# Shaping a nanobody against an HPt domain

The target was an HPt domain-containing protein from Endozoicomonas.

Target sequence: MLDLTNLQQITDGNRAMLNSLLSEFVRTTDSDLKDLANAVSSQQKDLITRLSHRIKGAASIVGASELAELTGELETKGKQAHPDDSSELLNKIIDCYNDVSKEIDLYK

Starting nanobody, numbered sequentially along the chain: QVQLQESGGGLVQPGGSLRLSCAASGSILRIYIMGWYRQAPGKQRELVAAIDSGGEIFYADSVKGRFTISRDNAKNTVYLQMNSLKPEDTAVYYCTAIRSYTFEQYWGQGTQVTVSS

Structure prediction before any mutation:
């Protein structure tokens, strides 16, 4: 579920600019998730941490709090010396993001 | 953080053309949603055109077919080509940038466009 209050404040209620910000979020997050999946499969901990942090920040700003929580969990795993398998958490992130992306499509 | 400077405004007769430029410094424009707003005296600021970091473009209905937004990432500059200008286009035009990921917004100081006989 999206809470658009923050974006509405940023855009001063302008619907076209709100749609542009949501489209930007989807475009950049699509790209970051592809890179994140590759980083998880390659066990690149620094990249997992950086990408998770960036997605978490963007998700927080657009009001996708569950996505922010899940990417925050993956960020924490990326900092561990010997992390557990991250594939299950990545799948949850992707599923959550797909729901967010569908919700964005309905609002646009 | 990015600093924006508009140029290219001025006085022009109806039917004329102007090209506004918005030069950015302090950051790379490629990672920003760029927009032009305008504000006429006594009116609220309105969005004229926007271009996102992927190149997707929006125009207000009042300027479609007459105005063209473009970006040149190599020159770190955004343009607004304004053709077939009308008196109702008279306003201060502001360049704005919204950073991808963080959505921090920055504004230029504005440039005056006056369309009059």
């Amino acid at each position: 579920m999206l809470d658009l209050t923050n974006l509405q404040q940023i855009t001063d209620g302008n619907r076209a600019m709100l749609n542009s910000l949501l489209s930007e979020f989807v475009r950049t997050t699509d790209s970051d998730l592809k890179d994140l999946a590759n980083a998880v499969s390659s066990q690149q901990k620094d990249l997992i941490t950086r990408l998770s942090h960036r997605i978490k920040g963007a998700a927080s700003i657009v009001g996708a709090s569950e996505l922010a929580e899940l990417t925050g969990e993956l960020e924490t795993k990326g900092k561990q010396a010997h992390p557990d398998d991250s594939s299950e958490l990545l799948n949850k992130i992707i599923d959550c993001y797909n729901d967010v992306s569908k919700e964005i499509d309905l609002y646009k | 953080q990015v600093q924006l400077q508009e140029s290219g405004g001025g006085l022009v007769q109806p039917g004329g053309s102007l090209r506004l430029s918005c030069a950015a410094s302090g950051s790379i424009l490629r990672i920003y949603i760029m927009g032009w707003y305008r504000q006429a005296p006594g009116k609220q600021r309105e969005l004229v055109a926007a271009i996102d970091s992927g190149g997707e473009i929006f125009y207000a209905d009042s300027v479609k077919g007459r105005f063209t937004i473009s970006r040149d990432n190599a020159k770190n500059t955004v343009y607004l080509q304004m053709n077939s200008l009308k008196p109702e286009d008279t306003a201060v035009y502001y360049c704005t940038a919204i950073r991808s990921y963080t959505f921090e917004q920055y504004w230029g100081q504005g440039t005056q466009v006056t369309v009059s006989s």

Every structure and effect on binding described here was computed, and none was measured.

## The CDR3 loop

The first variant carried Tyr101Trp in the nanobody's CDR3 loop, where tyrosine lay against the target's Thr28 and Arg54. Predicted binding was about the same, so the starting design remained the parent, the design on which the next variant was built. Tryptophan kept those contacts and added a hydrogen bond to the target's Asp32, suggesting that another large ring with a polar group could do the same job.

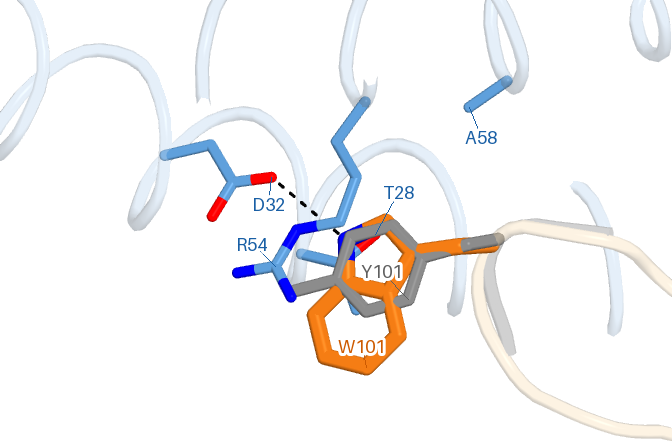
Tyr101Trp, with the old side chain in gray, the new one in orange, and target residues Thr28, Asp32, Arg54 and Ala58 in blue. Here and below, any dashes link polar atoms that lie close in one sampled model; the text counts only contacts that most of the models share.

Tyr101Phe removed only the hydroxyl from that tyrosine. This variant was expected to be a weaker binder. The ring still met the target's Thr28 and Arg54 and now touched Asp32, while neighboring contacts rearranged. A polar group on the ring probably suited these polar surroundings.

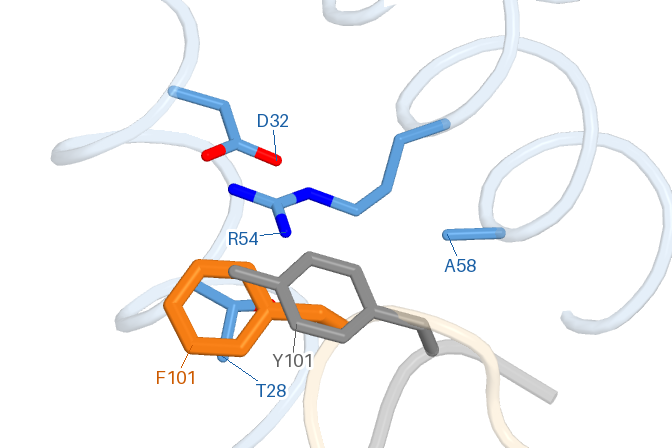
Tyr101Phe beside the target's Thr28, Asp32 and Arg54.

Phe103Met replaced a ring that sat among the target's Leu7, Leu21, Ile61 and Val62. Predicted binding was much weaker. Methionine reached only Leu21 and Ile61, so a slim, flexible chain apparently filled this hydrophobic patch less well.

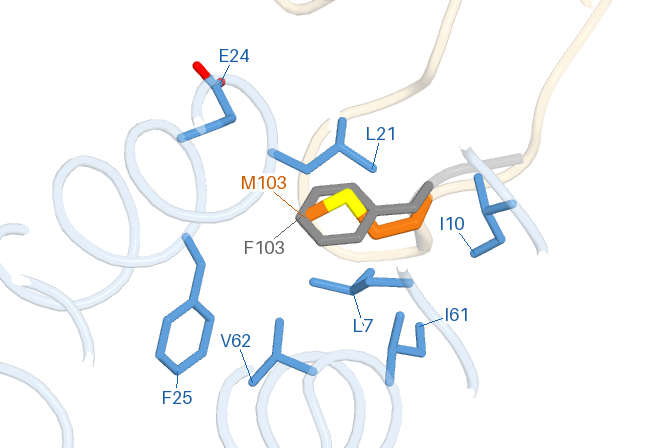
Phe103Met among the target's Leu7, Leu21, Ile61 and Val62.

Ser100Asp changed a serine that rested against the target's Glu24 and hydrogen-bonded to it. The replacement was expected to hurt badly. The complex could not be modelled reliably, but repulsion between the new carboxylate and Glu24 was a plausible cause.

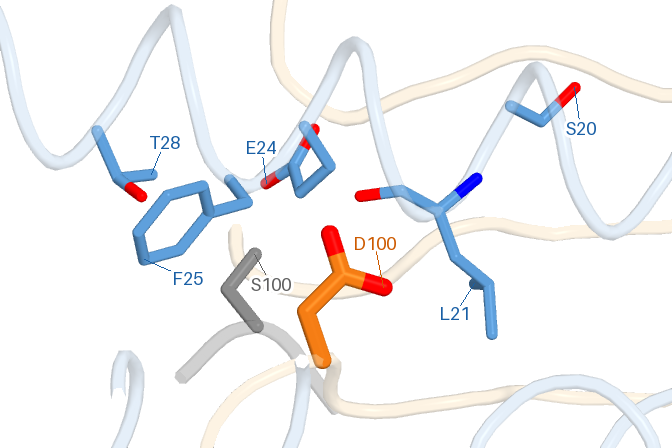
Ser100Asp, overlaid on the parent's pose, near the target's Leu21, Glu24 and Thr28.

## CDR2 and the hydrophobic patch

In CDR2, Asp52Phe replaced an aspartate that lay close to the like-charged Glu24 of the target. The variant was expected to be a stronger binder and became the parent. Phenylalanine settled against the target's Met17 and Ser20, and the nanobody shifted. Its Tyr37 left Met17 to hydrogen-bond with the backbone of target Ile10, its Ala50 met Met17, and its Thr102 reached Arg54, while its Ile33 and Ser53 lost contact with Glu24. The gain could have come from relieved repulsion, new packing or the shift itself.

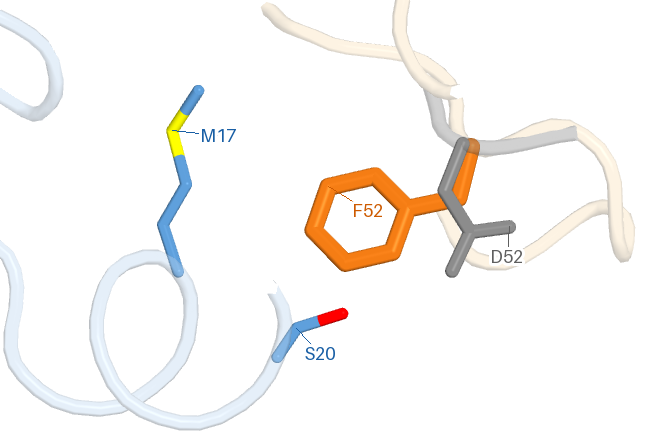
Asp52Phe beside the target's Met17 and Ser20, with the old binder overlaid on the new pose.

On this parent, Phe103Tyr added a hydroxyl to the CDR3 ring, which now contacted the target's Leu21, Glu24, Phe25, Ala58 and Ile61. Predicted binding was far weaker. Tyrosine kept most of the packing and even hydrogen-bonded to the backbone of Leu21 and Phe25. Those bonds may not have repaid the cost of taking a hydroxyl out of water and fitting it into a mostly nonpolar site.

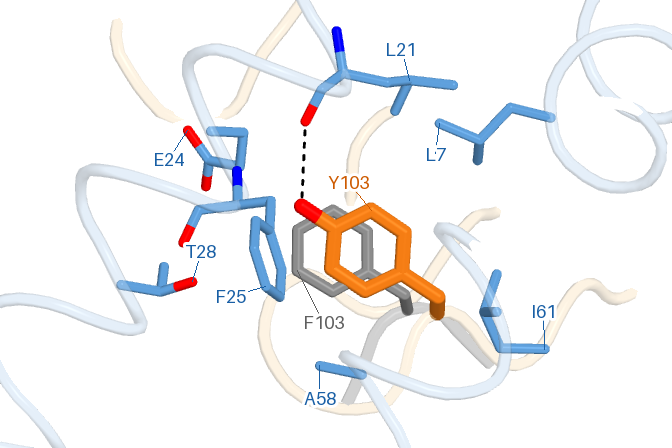
Phe103Tyr among the target's Leu21, Phe25, Ala58 and Ile61.

## CDR1 and CDR3 along the target's helices

Tyr32Arg altered CDR1, where tyrosine hydrogen-bonded to the side chain and backbone of the target's Ser20 and leaned on Leu21 and Glu24. This variant was expected to be a much weaker binder. No dependable binding geometry emerged, so contacts could not explain the loss. The nearby acidic Glu24 was evidently not enough to make a positive charge welcome.

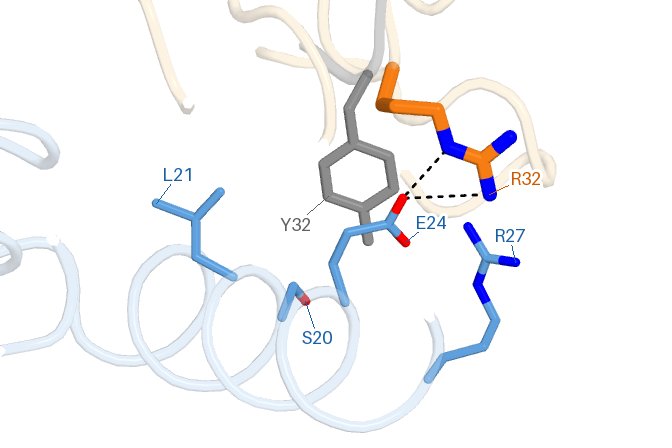
Tyr32Arg near the target's Ser20, Leu21, Glu24 and Arg27.

Tyr32Trp put a larger ring in the same place. Predicted binding hardly changed, and the parent was kept. Tryptophan touched the target's Ser20, Leu21 and Glu24 without tyrosine's hydrogen bonds, which suggested that those bonds were dispensable.

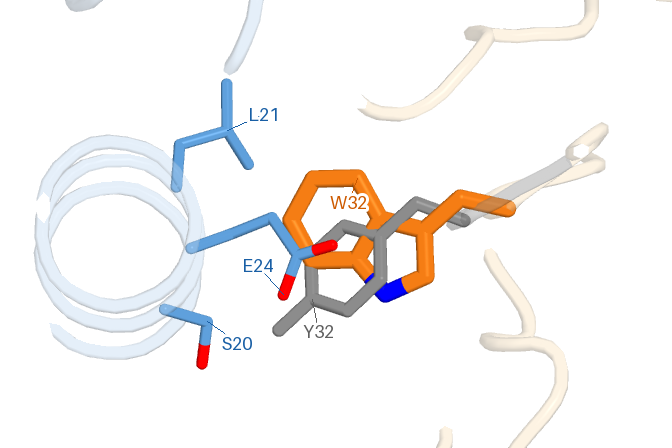
Tyr32Trp beside the target's Ser20, Leu21 and Glu24.

Back in CDR3, Tyr101His shrank the ring that lay across the target's Thr28, Asp32 and Arg54. It was expected to hurt greatly. Histidine touched Thr28 and Arg54 and hydrogen-bonded to Asp32, just as the tolerated tryptophan had on the earlier parent. The contacts alone did not explain the difference, though ring size may have mattered.

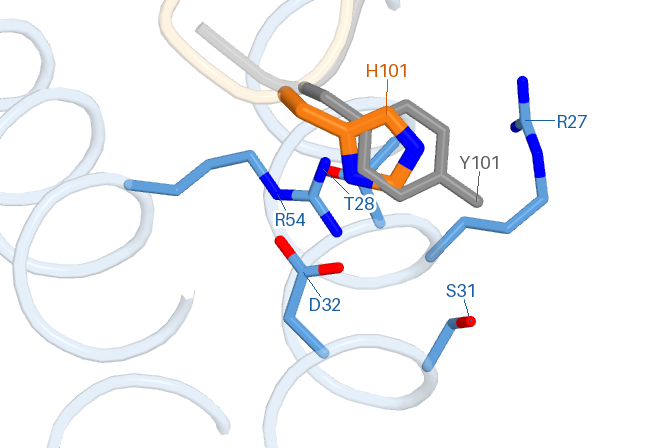
Tyr101His with the target's Thr28, Asp32 and Arg54.

Tyr32Gly removed the CDR1 side chain that met the target's Ser20, Leu21 and Glu24. Predicted binding was weaker. Glycine made no lasting contact, and the nanobody's Phe52 lost touch with target Met17. Lost packing or a looser loop could have been responsible.

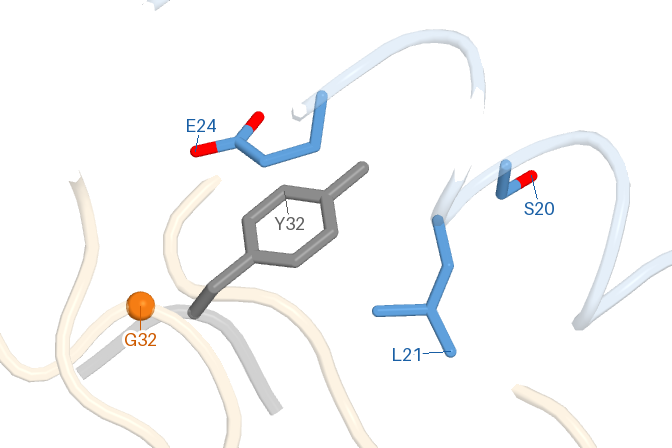
Tyr32Gly near the target's Ser20, Leu21 and Glu24.

Tyr101Thr kept a hydroxyl but dropped the ring that covered the target's Thr28, Asp32 and Arg54. The result was expected to be a far weaker binder. Threonine only grazed Thr28, Arg54 and Ala58, and the nanobody's Phe103 traded target Ala58 for Val62. The short side chain probably could not span this surface.

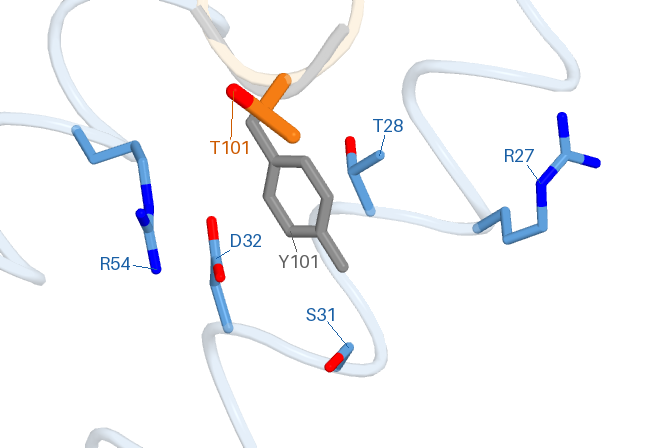
Tyr101Thr with the target's Thr28, Asp32 and Arg54.

Phe103Arg placed a charge where the ring had met the target's Leu21, Glu24, Phe25, Ala58 and Ile61. Predicted binding became much weaker, and the nanobody could not be placed with any certainty. The likely reason was the high cost of burying a charge among mostly hydrophobic residues.

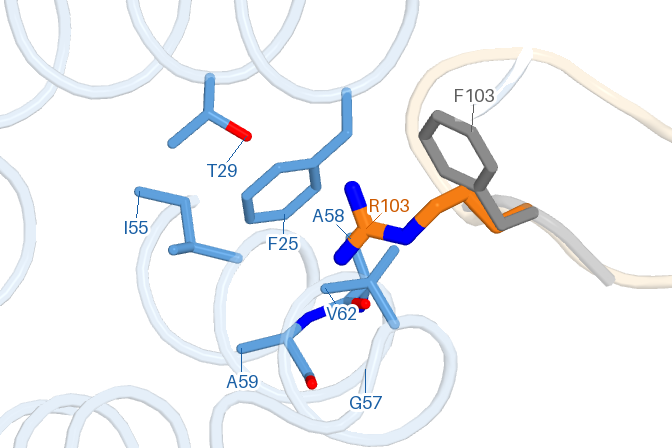
Phe103Arg, overlaid on the parent's pose, near the target's Phe25, Ala58 and Val62.

Tyr32Lys put a flexible amine-tipped chain in place of the ring beside the target's Ser20, Leu21 and Glu24. This replacement was expected to hurt severely. Lysine formed a salt bridge with Glu24 but lost the other contacts. Both positive residues had fared worse than glycine here, suggesting that the charge carried a cost that a salt bridge could not cover.

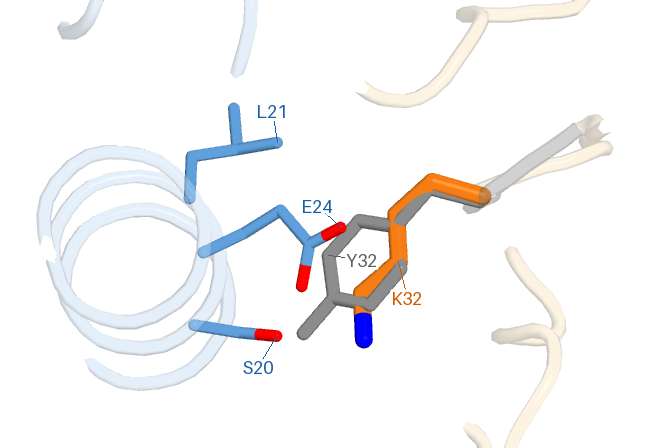
Tyr32Lys beside the target's Ser20, Leu21 and Glu24.

Tyr32Leu exchanged the same tyrosine, with its hydrogen bonds to target Ser20, for a branched hydrocarbon. Predicted binding was stronger, and this variant, Tyr32Leu + Asp52Phe, became the parent. Leucine touched only the target's Glu24, so the contacts did not account for the gain. Perhaps a compact nonpolar side chain supplied some packing while letting the surrounding interface settle more comfortably.

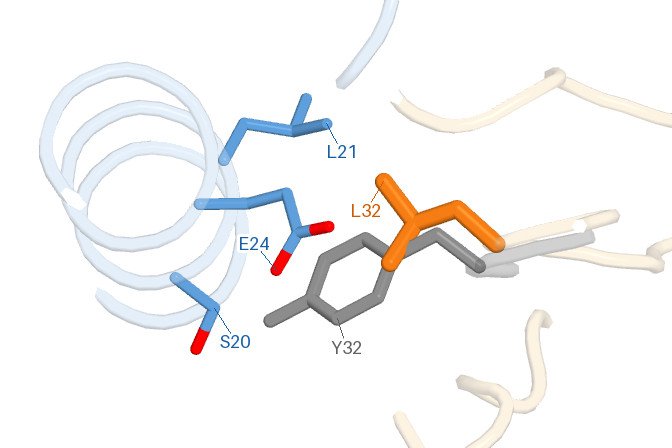
Tyr32Leu with the target's Ser20, Leu21 and Glu24.

Tyr101Asn set a small amide where the CDR3 ring still rested on the target's Thr28, Asp32 and Arg54. The variant was expected to be a much weaker binder and gave no trustworthy model of the complex. As with histidine and threonine, polarity without a large ring seemed insufficient.

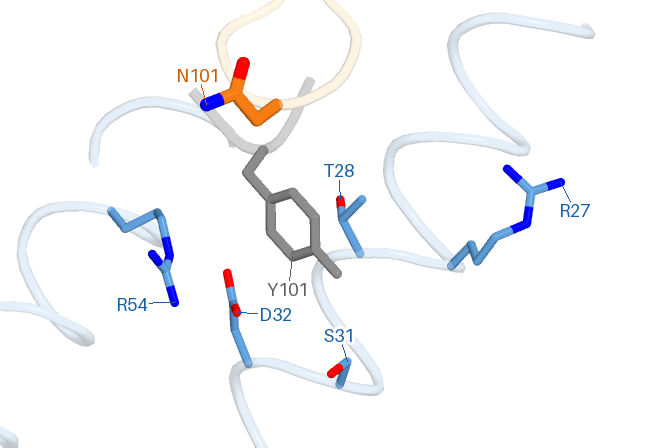
Tyr101Asn near the target's Thr28, Asp32 and Arg54.

## CDR2 and the edge of CDR1

Phe52Asp restored the original aspartate in place of the ring lying against the target's Met17 and Ser20. It was expected to help, and the variant became the parent. Aspartate now hydrogen-bonded to Ser20, which lost its bond to the nanobody's Glu56. The nanobody's Leu47 gained contacts with target Asn14 and Met17, and its Ile98 with Leu21. With Leu32 present and the pose changed, aspartate had apparently found a partner instead of a repelling neighbor. The preferred residue at this position seemed to depend on the rest of the design.

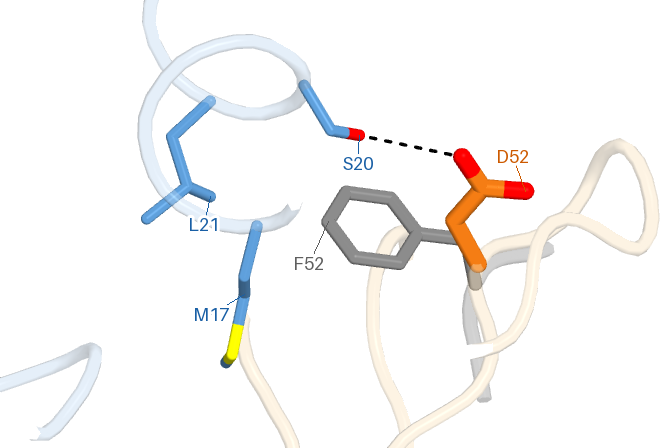
Phe52Asp beside the target's Met17, Ser20 and Leu21.

Ile28Thr changed a CDR1 residue that had no persistent contact with the target. Predicted binding was far weaker. Threonine also stayed clear of the target, but the nanobody's Arg30 came close to the like-charged target Arg27. Its Leu47 lost target Asp12 and its Phe103 lost Ala58, although its Leu32 gained Leu21. Isoleucine may have supported the shape of the loop, with effects reaching across the interface.

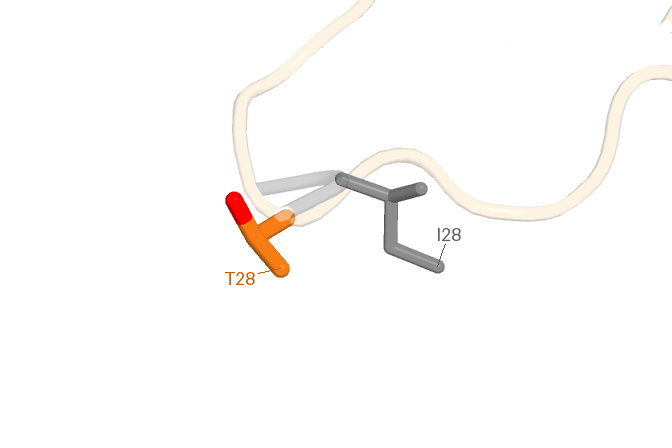
Ile28Thr, with no target residue near enough to be drawn.

## The whole interface

The best design overall carried only Tyr32Leu, since position 52 had returned to aspartate. It was expected to be a much stronger binder than the starting nanobody.

Final sequence: QVQLQESGGGLVQPGGSLRLSCAASGSILRILIMGWYRQAPGKQRELVAAIDSGGEIFYADSVKGRFTISRDNAKNTVYLQMNSLKPEDTAVYYCTAIRSYTFEQYWGQGTQVTVSS

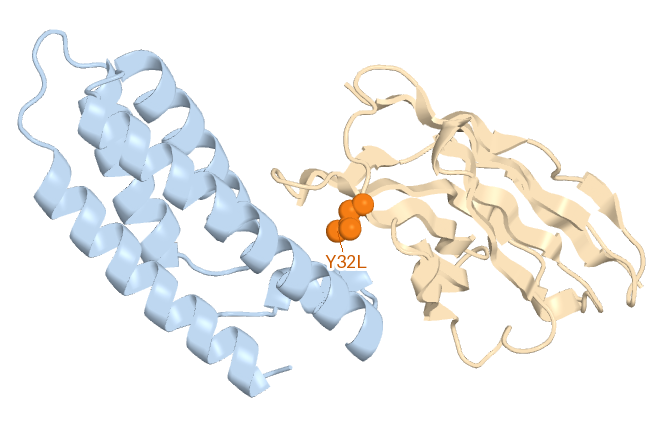
The final complex, with the target in pale blue, the nanobody in pale orange and the Tyr32Leu side chain as orange spheres.

The predictions favored a binder anchored by CDR3. Position 103 did best with phenylalanine against the target's Leu21, Phe25, Ala58 and Ile61. Position 101 needed a large aromatic ring with a polar group, tyrosine or tryptophan, across the target's Thr28, Asp32 and Arg54. At position 100, a small neutral serine suited target Glu24.

In CDR1, the predictions favored compact, nonpolar leucine at position 32 and keeping Ile28, even though it lay outside the contact surface. At position 52, aspartate was preferred once it could hydrogen-bond to target Ser20, but phenylalanine did better when the aspartate sat near Glu24. The nanobody's Tyr37, Leu47, Ala50 and Phe58 completed the modelled interface along the target's Ile10 to Ser20 stretch, though they were never varied.

The choices to avoid, by these predictions, were a negative charge at 100, a positive charge or glycine at 32, a small or wholly nonpolar side chain at 101, and a flexible, polar or charged one at 103. A new hydrogen bond or salt bridge was not, on its own, a sign of stronger predicted binding.